# Mutating a nanobody against a DUF2442 domain-containing protein

Our target is a DUF2442 domain-containing protein from Cyanophyceae: MQYPKLVSVQVLEDYVLLVEFTNQDYRKYDMERLFDVAMFAPLRNVALFRSFRIEPRGHGLVWSEEIDVSEYELWTRGEVPRVEELARTQVGSL

Our starting nanobody, numbered sequentially along its chain: QVQLVESGGGLVQVGGSLRLSCVVSGSLFSQAKVGWYRQAPGKRREMVADIDENGNTDYAGSVKGRFTISRDNAKKTSYLQMNNVKPEDTGVYYCRLDSITSYWGQGTQVTVSS

Folding the sequences together gives this model.
Amino acid sequence: MQYPKLVSVQVLEDYVLLVEFTNQDYRKYDMERLFDVAMFAPLRNVALFRSFRIEPRGHGLVWSEEIDVSEYELWTRGEVPRVEELARTQVGSL
Amino acid sequence: QVQLVESGGGLVQVGGSLRLSCVVSGSLFSQAKVGWYRQAPGKRREMVADIDENGNTDYAGSVKGRFTISRDNAKKTSYLQMNNVKPEDTGVYYCRLDSITSYWGQGTQVTVSS
Repeated sequence: MQYPKLVSVQVLEDYVLLVEFTNQDYRKYDMERLFDVAMFAPLRNVALFRSFRIEPRGHGLVWSEEIDVSEYELWTRGEVPRVEELARTQVGSL
Repeated sequence: QVQLVESGGGLVQVGGSLRLSCVVSGSLFSQAKVGWYRQAPGKRREMVADIDENGNTDYAGSVKGRFTISRDNAKKTSYLQMNNVKPEDTGVYYCRLDSITSYWGQGTQVTVSS
């Protein structure tokens, strides 16, 4: 099995993604760090940012033909979320 | 601008060997994962092998022990050494580069004949 693939993605807060992978691990990734890169600048628009979808078989996250982030970036440059962050999101807003 | 050019495809006899090359233009190669994928007619494109920027490799079960992926960062090139090829290895082989975003090559045809 190569690098784990994307299973689910949700917005944790602002432009921070919580990414679930096939190995049952999670990464959080702050997309705002990329907004100074021209190809990602349009994602400052919240409606566009929230419209992402997962590529078939979990190879990446796509907003448009011009805007995508690879599973490799999300896995290798993402941070392991704290237990509190996982509990807050996975339990829901009880 | 990133371009990936595969080469080395062609006709190979069952049990034979073939070496594919993927040359990457631009500066992203050394910071990216490089992968080889293949697609037979009527089938989905499938992962064959990949090698990350640190040299760690992974293989599909169907090719493990027969294929070897490598990279040469100085030449910005990835190699797929295909040994003991089988008819089911026939297909178009694509190079993929994963950095922040993903890039694909145009593919090279490999045909395994008996």

Every structure and every effect on binding here comes from a computer prediction, with nothing measured.

## Round 1: R96N and S102A

We begin in the binder's CDR3 with R96N and S102A. R96 lies against the target's H59 and hydrogen-bonds to its backbone, while S102 bonds through its own backbone to the target's D68.

What this pair does, basically, is sharply reduce predicted binding. The model finds no reliable pose, and we can't apportion the blame. The starting design remains our template, the best so far.

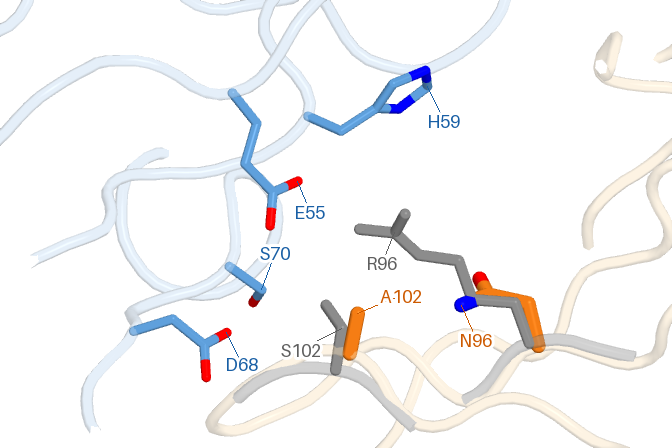
R96N and S102A laid onto the earlier pose near the target's H59 and D68, with old side chains gray, new ones orange and target residues blue. These views use one predicted model apiece and draw its polar contacts as dashes; the text follows the consensus of the predictions, so the two can differ.

## Round 2: D50L

Next is D50L in CDR2, where the aspartate only grazes the target's Q2.

It would seem that D50L leaves predicted affinity lower, so we drop it. No trustworthy pose emerges. So faint a contact hardly explains the loss, though leucine may be a poor neighbor for a polar glutamine.

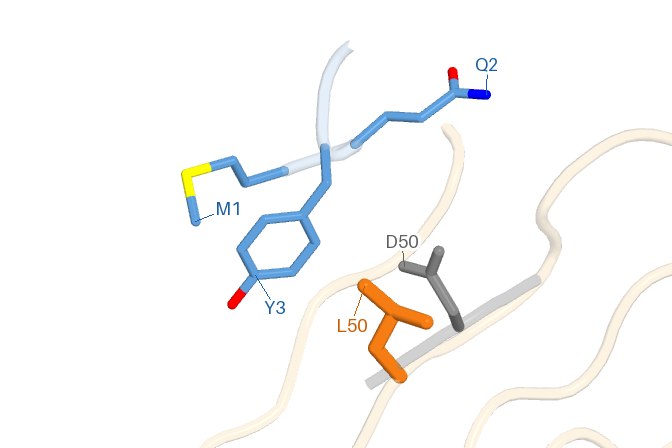
D50L beside the target's M1, Q2 and Y3.

## Round 3: R96Q

Now we try R96Q alone, replacing the arginine that rests on the target's H59.

Grafting R96Q onto the template greatly loosens its modeled grip, and the pose becomes uncertain. Glutamine can still hydrogen-bond, so I suspect arginine's reach or charge matters. We keep R96.

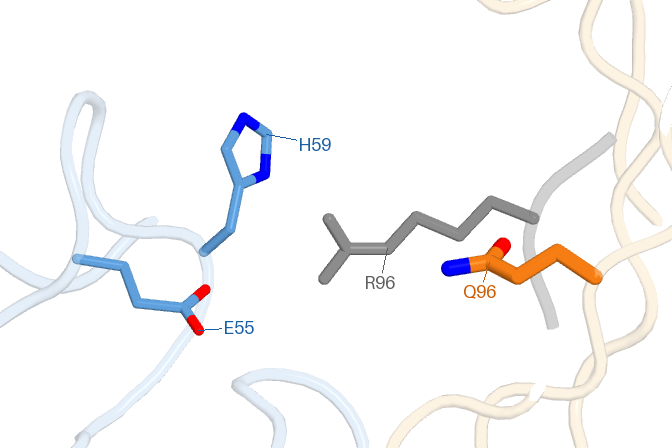
R96Q near the target's E55 and H59.

## Round 4: K33V and R96N

Here K33V in CDR1 joins R96N. K33 sits against the target's Y3 and Y72 and forms a salt bridge with E71, but is also close to the target's positive K5. R96 holds H59.

When we model the pair, the complex is strongly destabilized, with no convincing pose. Losing the arginine might be enough, so we learn little about valine. The template stays.

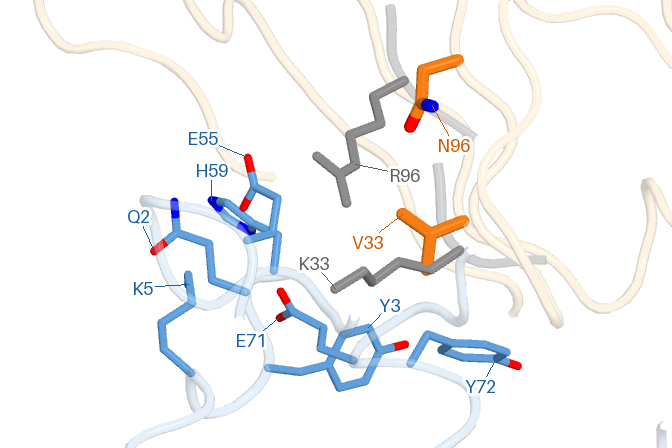
K33V and R96N among the target's Y3, K5, H59, E71 and Y72.

## Round 5: I100R

On to I100R in CDR3. The isoleucine nestles against the target's L34, F40 and E73, and its backbone bonds to S70.

What I100R does is cut predicted binding severely, leaving no dependable pose. Even with E73 nearby, a large charged group probably suits the greasy L34 and F40 poorly. Isoleucine stays.

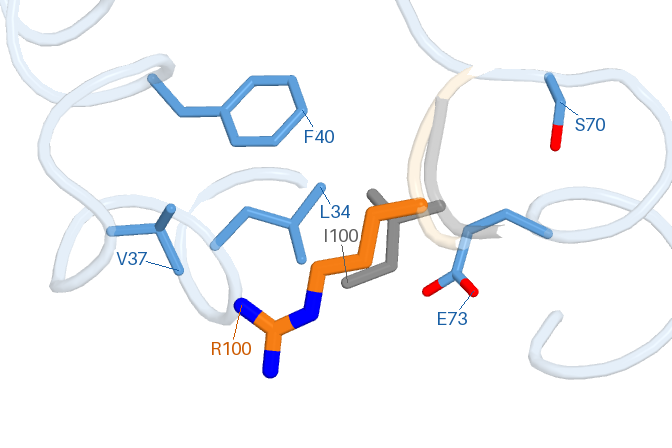
I100R facing the target's L34, F40, S70 and E73.

## Round 6: T101V

Next door we make T101V. This threonine touches the target's M39 and D68.

It would seem that T101V leaves computed affinity far lower, and the model can't place the binder with confidence. Valine is nearly the same shape, with a methyl replacing the hydroxyl, so the target's D68 likely wants a polar neighbor. We discard it.

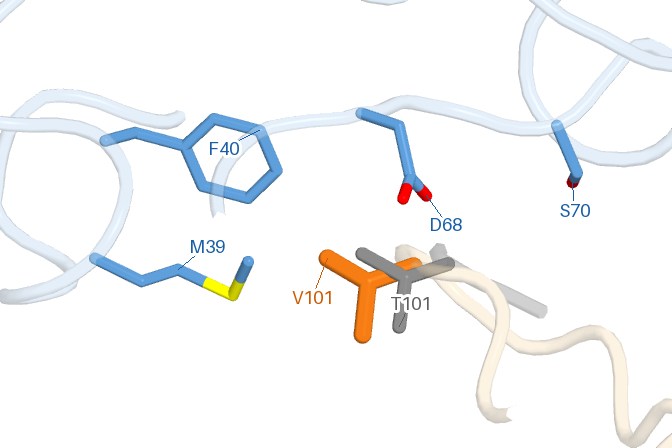
T101V beside the target's M39 and D68.

## Round 7: D98A

Now consider D98A, also in CDR3. The aspartate leans on the target's Y72, close to the negative E71.

Grafting D98A onto the template improves its predicted grip. Alanine only brushes the target's S70 and Y72, and the binder's E53 loses a salt bridge to the target's R77. Presumably, ending the repulsion with E71 outweighs those losses. This becomes our template.

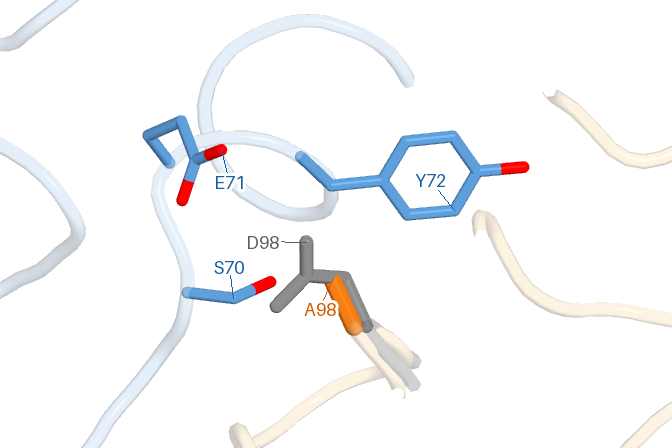
D98A near the target's S70, E71 and Y72.

## Round 8: D58I

Back in CDR2, we try D58I. In the current template, D58 rests on the target's Q2.

When we model D58I, the complex is essentially unaffected. Isoleucine spreads across the target's M1, Q2 and Y3, but the binder's D52 loses contact with Y3. Perhaps the changes cancel. We keep D58.

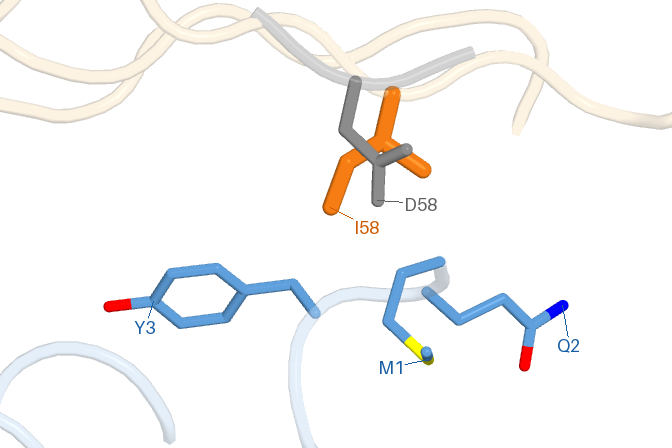
D58I against the target's M1, Q2 and Y3.

## Round 9: D52N

D52N removes a charge from the CDR2 residue lying against the target's Y3.

What D52N does, basically, is leave predicted binding as it was. Asparagine makes the same contact, which suggests the charge matters little here. The template is unchanged.

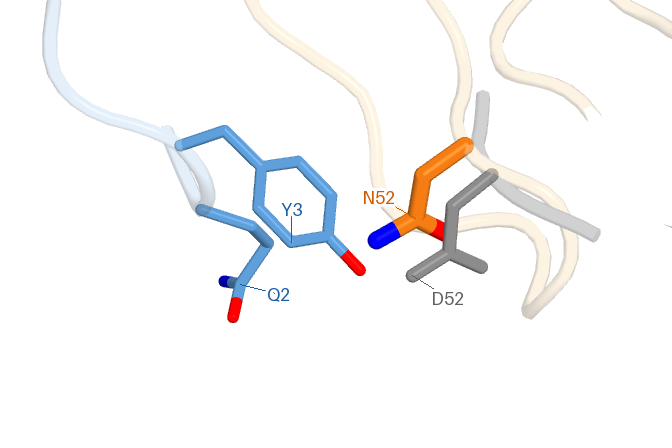
D52N beside the target's Q2 and Y3.

## Round 10: A98S

With A98S we add a hydroxyl to the alanine that skims the target's S70 and Y72.

It would seem that A98S leaves modeled affinity lower. Yet serine sits more fully on Y72, and the binder's R96 gains contact with the target's H59, so the contacts don't explain it. Since alanine also beats aspartate, this spot may dislike polar groups. Alanine stays.

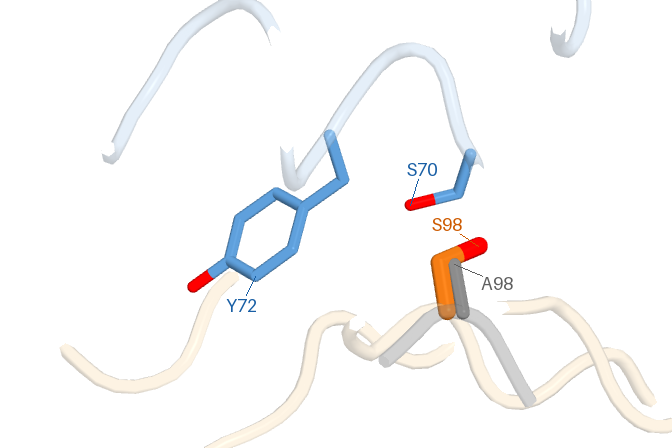
A98S near the target's S70 and Y72.

## Round 11: S99N

One position along is S99N. The serine bonds to the target's S70 through its own backbone.

Grafting S99N onto the template leaves its computed grip about the same. Asparagine keeps that bond, as you might expect when the side chain takes no part in it. We stay with serine.

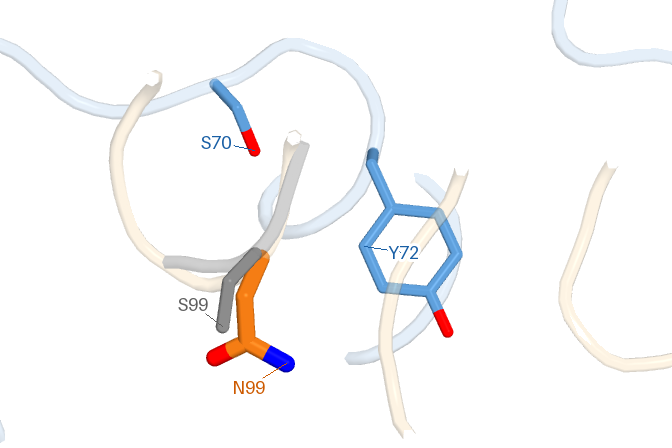
S99N near the target's S70 and Y72.

## Round 12: D58N and T101K

Now we combine D58N and T101K. D58 touches the target's Q2. T101 contacts the target's M39 and D68, and in this template hydrogen-bonds to both the side chain and backbone of D68.

When we model them together, the complex is about as stable as before. N58 still touches Q2, while K101 keeps both neighbors and trades the hydrogen bonds for a salt bridge with D68. That may be an even exchange, though the mutations could mask each other. Neither goes forward.

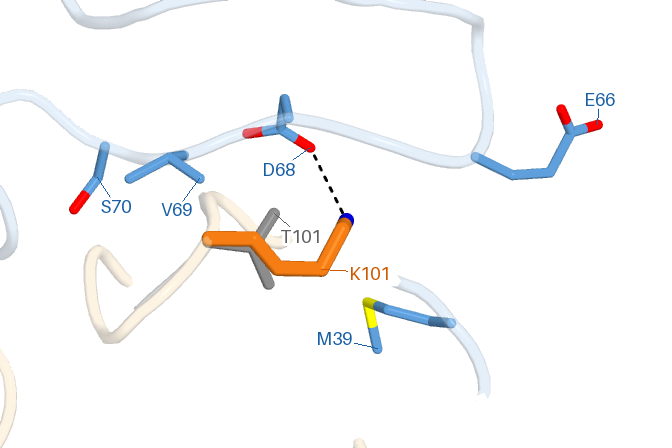
T101K beside the target's M39 and D68.

## Round 13: E53T

E53T shortens a CDR2 residue that lies on the target's Y72 and hydrogen-bonds to it.

What E53T does to predicted binding is next to nothing. Threonine hardly reaches Y72, so the glutamate's bond apparently contributes little. The template stands.

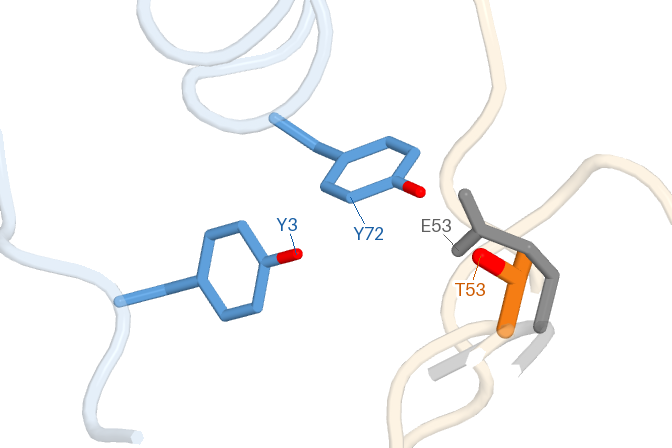
E53T near the target's Y3 and Y72.

## Round 14: I100M

We return to CDR3 with I100M, where isoleucine meets the target's L34, F40 and E73 and pairs its backbone with S70.

It would seem that I100M leaves expected affinity where it was. Methionine gives up F40 and E73 but retains L34 and the backbone pairing. Compared with arginine, this suggests that staying hydrophobic matters more than exact shape. We keep isoleucine.

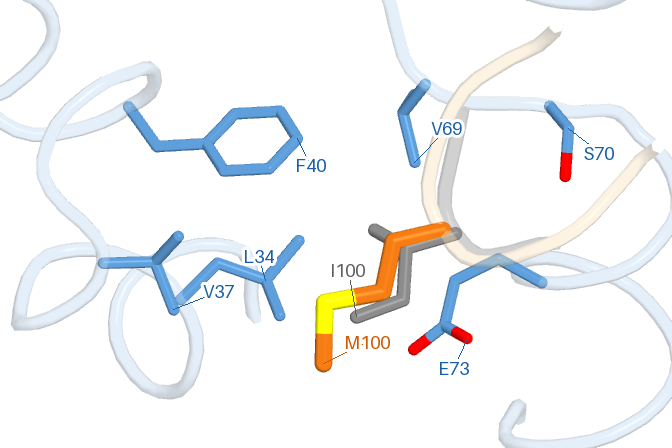
I100M facing the target's L34, F40, S70 and E73.

## Round 15: K33V and R96Y

This round pairs K33V with R96Y. K33 lies on the target's Y3 and Y72, R96 bonds to the backbone of its H59, and both now form salt bridges with its E71.

Grafting these onto the template drastically loosens its predicted grip, and no credible pose remains. Removing both partners of E71 could be responsible, but we can't separate the mutations. We take neither.

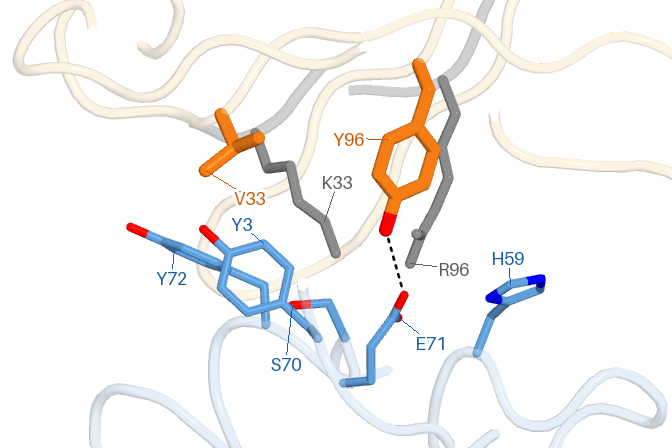
K33V and R96Y among the target's Y3, H59, E71 and Y72.

## Round 16: Q31T and T101S

Next come Q31T and T101S. Q31, in CDR1, just grazes the target's Y72, while T101 touches its M39 and hydrogen-bonds to its D68.

When we model this pair, the complex is stabilized. T31 still only grazes Y72. S101 stays against D68 and bonds to its backbone, but lets go of M39 and the side-chain bond. Nothing there explains the gain or tells us which mutation earns it. Both enter the template.

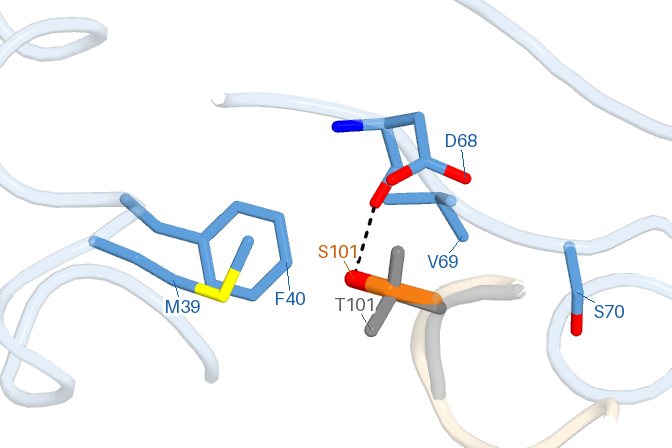
T101S beside the target's M39 and D68.

## Round 17: K33L

Now take K33L. The lysine lies on the target's Y3 and Y72, attracted by E71 and close to the like charge of K5.

What K33L does, basically, is boost predicted binding. Leucine keeps both tyrosines, shedding the salt bridge and the repulsion alike. The binder's Y37 gains a hydrogen bond to the target's H59, and its D50 and N56 gain bonds to the target's Q2, although its E53 loses the bond to Y72. I infer that an uncharged side chain of this reach seats the binder better. We adopt it.

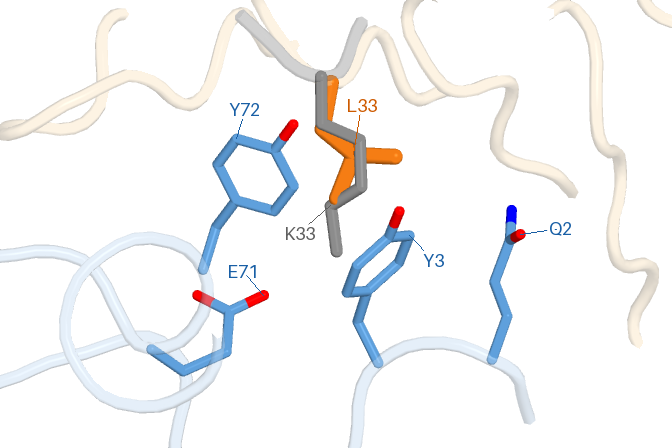
K33L among the target's Q2, Y3, E71 and Y72.

## Round 18: L33V

L33V shortens the leucine that rests on the target's Y3 and Y72.

It would seem that L33V leaves predicted affinity much lower. Valine still touches both rings, but the binder's Y37, D50 and D52 lose their hydrogen bonds to the target's H59, Q2 and Y3, respectively. A short, early-branching side chain probably shifts how the binder sits, which may also have hurt the pairs containing K33V. Leucine stays.

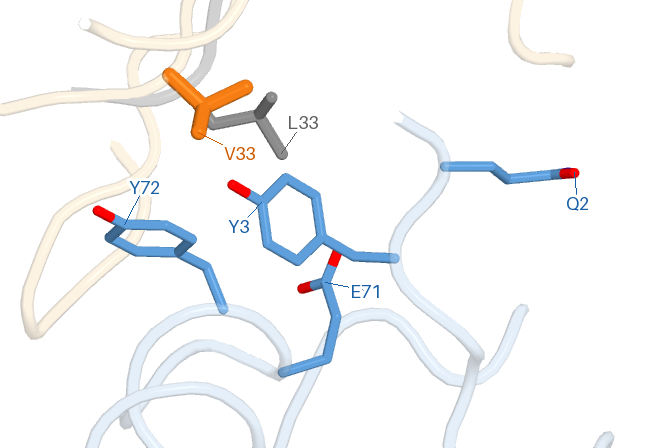
L33V among the target's Q2, Y3, E71 and Y72.

## The resulting design

The best design carries Q31T, K33L, D98A and T101S. It has a confidently modeled interface and is predicted to bind far better than the start.

Here is its sequence: QVQLVESGGGLVQVGGSLRLSCVVSGSLFSTALVGWYRQAPGKRREMVADIDENGNTDYAGSVKGRFTISRDNAKKTSYLQMNNVKPEDTGVYYCRLASISSYWGQGTQVTVSS

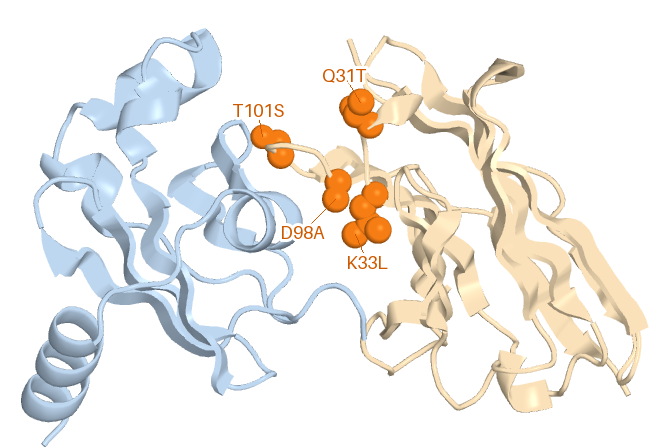
The whole final complex, with the target pale blue, the binder pale orange and side chains that differ from the start as orange spheres.

## What this target wants

The predictions favor a CDR3 whose backbone, at positions 99, 100 and 102, bonds along the target's strand from D68 to S70. Around it, they favor arginine at binder position 96 for the target's H59 and E71, alanine at 98 by Y72, and isoleucine or methionine at 100 against L34. At 101 they favor a polar partner for D68, with serine in the best design.

Outside CDR3, they favor leucine at 33 on the target's Y3 and Y72, supported by the binder's Y37 bonding to H59 and D50 to Q2. Binder positions 52, 53, 58 and 99 tolerate the substitutions tried.

They disfavor replacing R96, as well as valine at 33 or 101, leucine at 50, aspartate or serine at 98, and arginine at 100. And in these models, more contact is no guarantee of tighter binding: an apt size and polarity seem to count for more.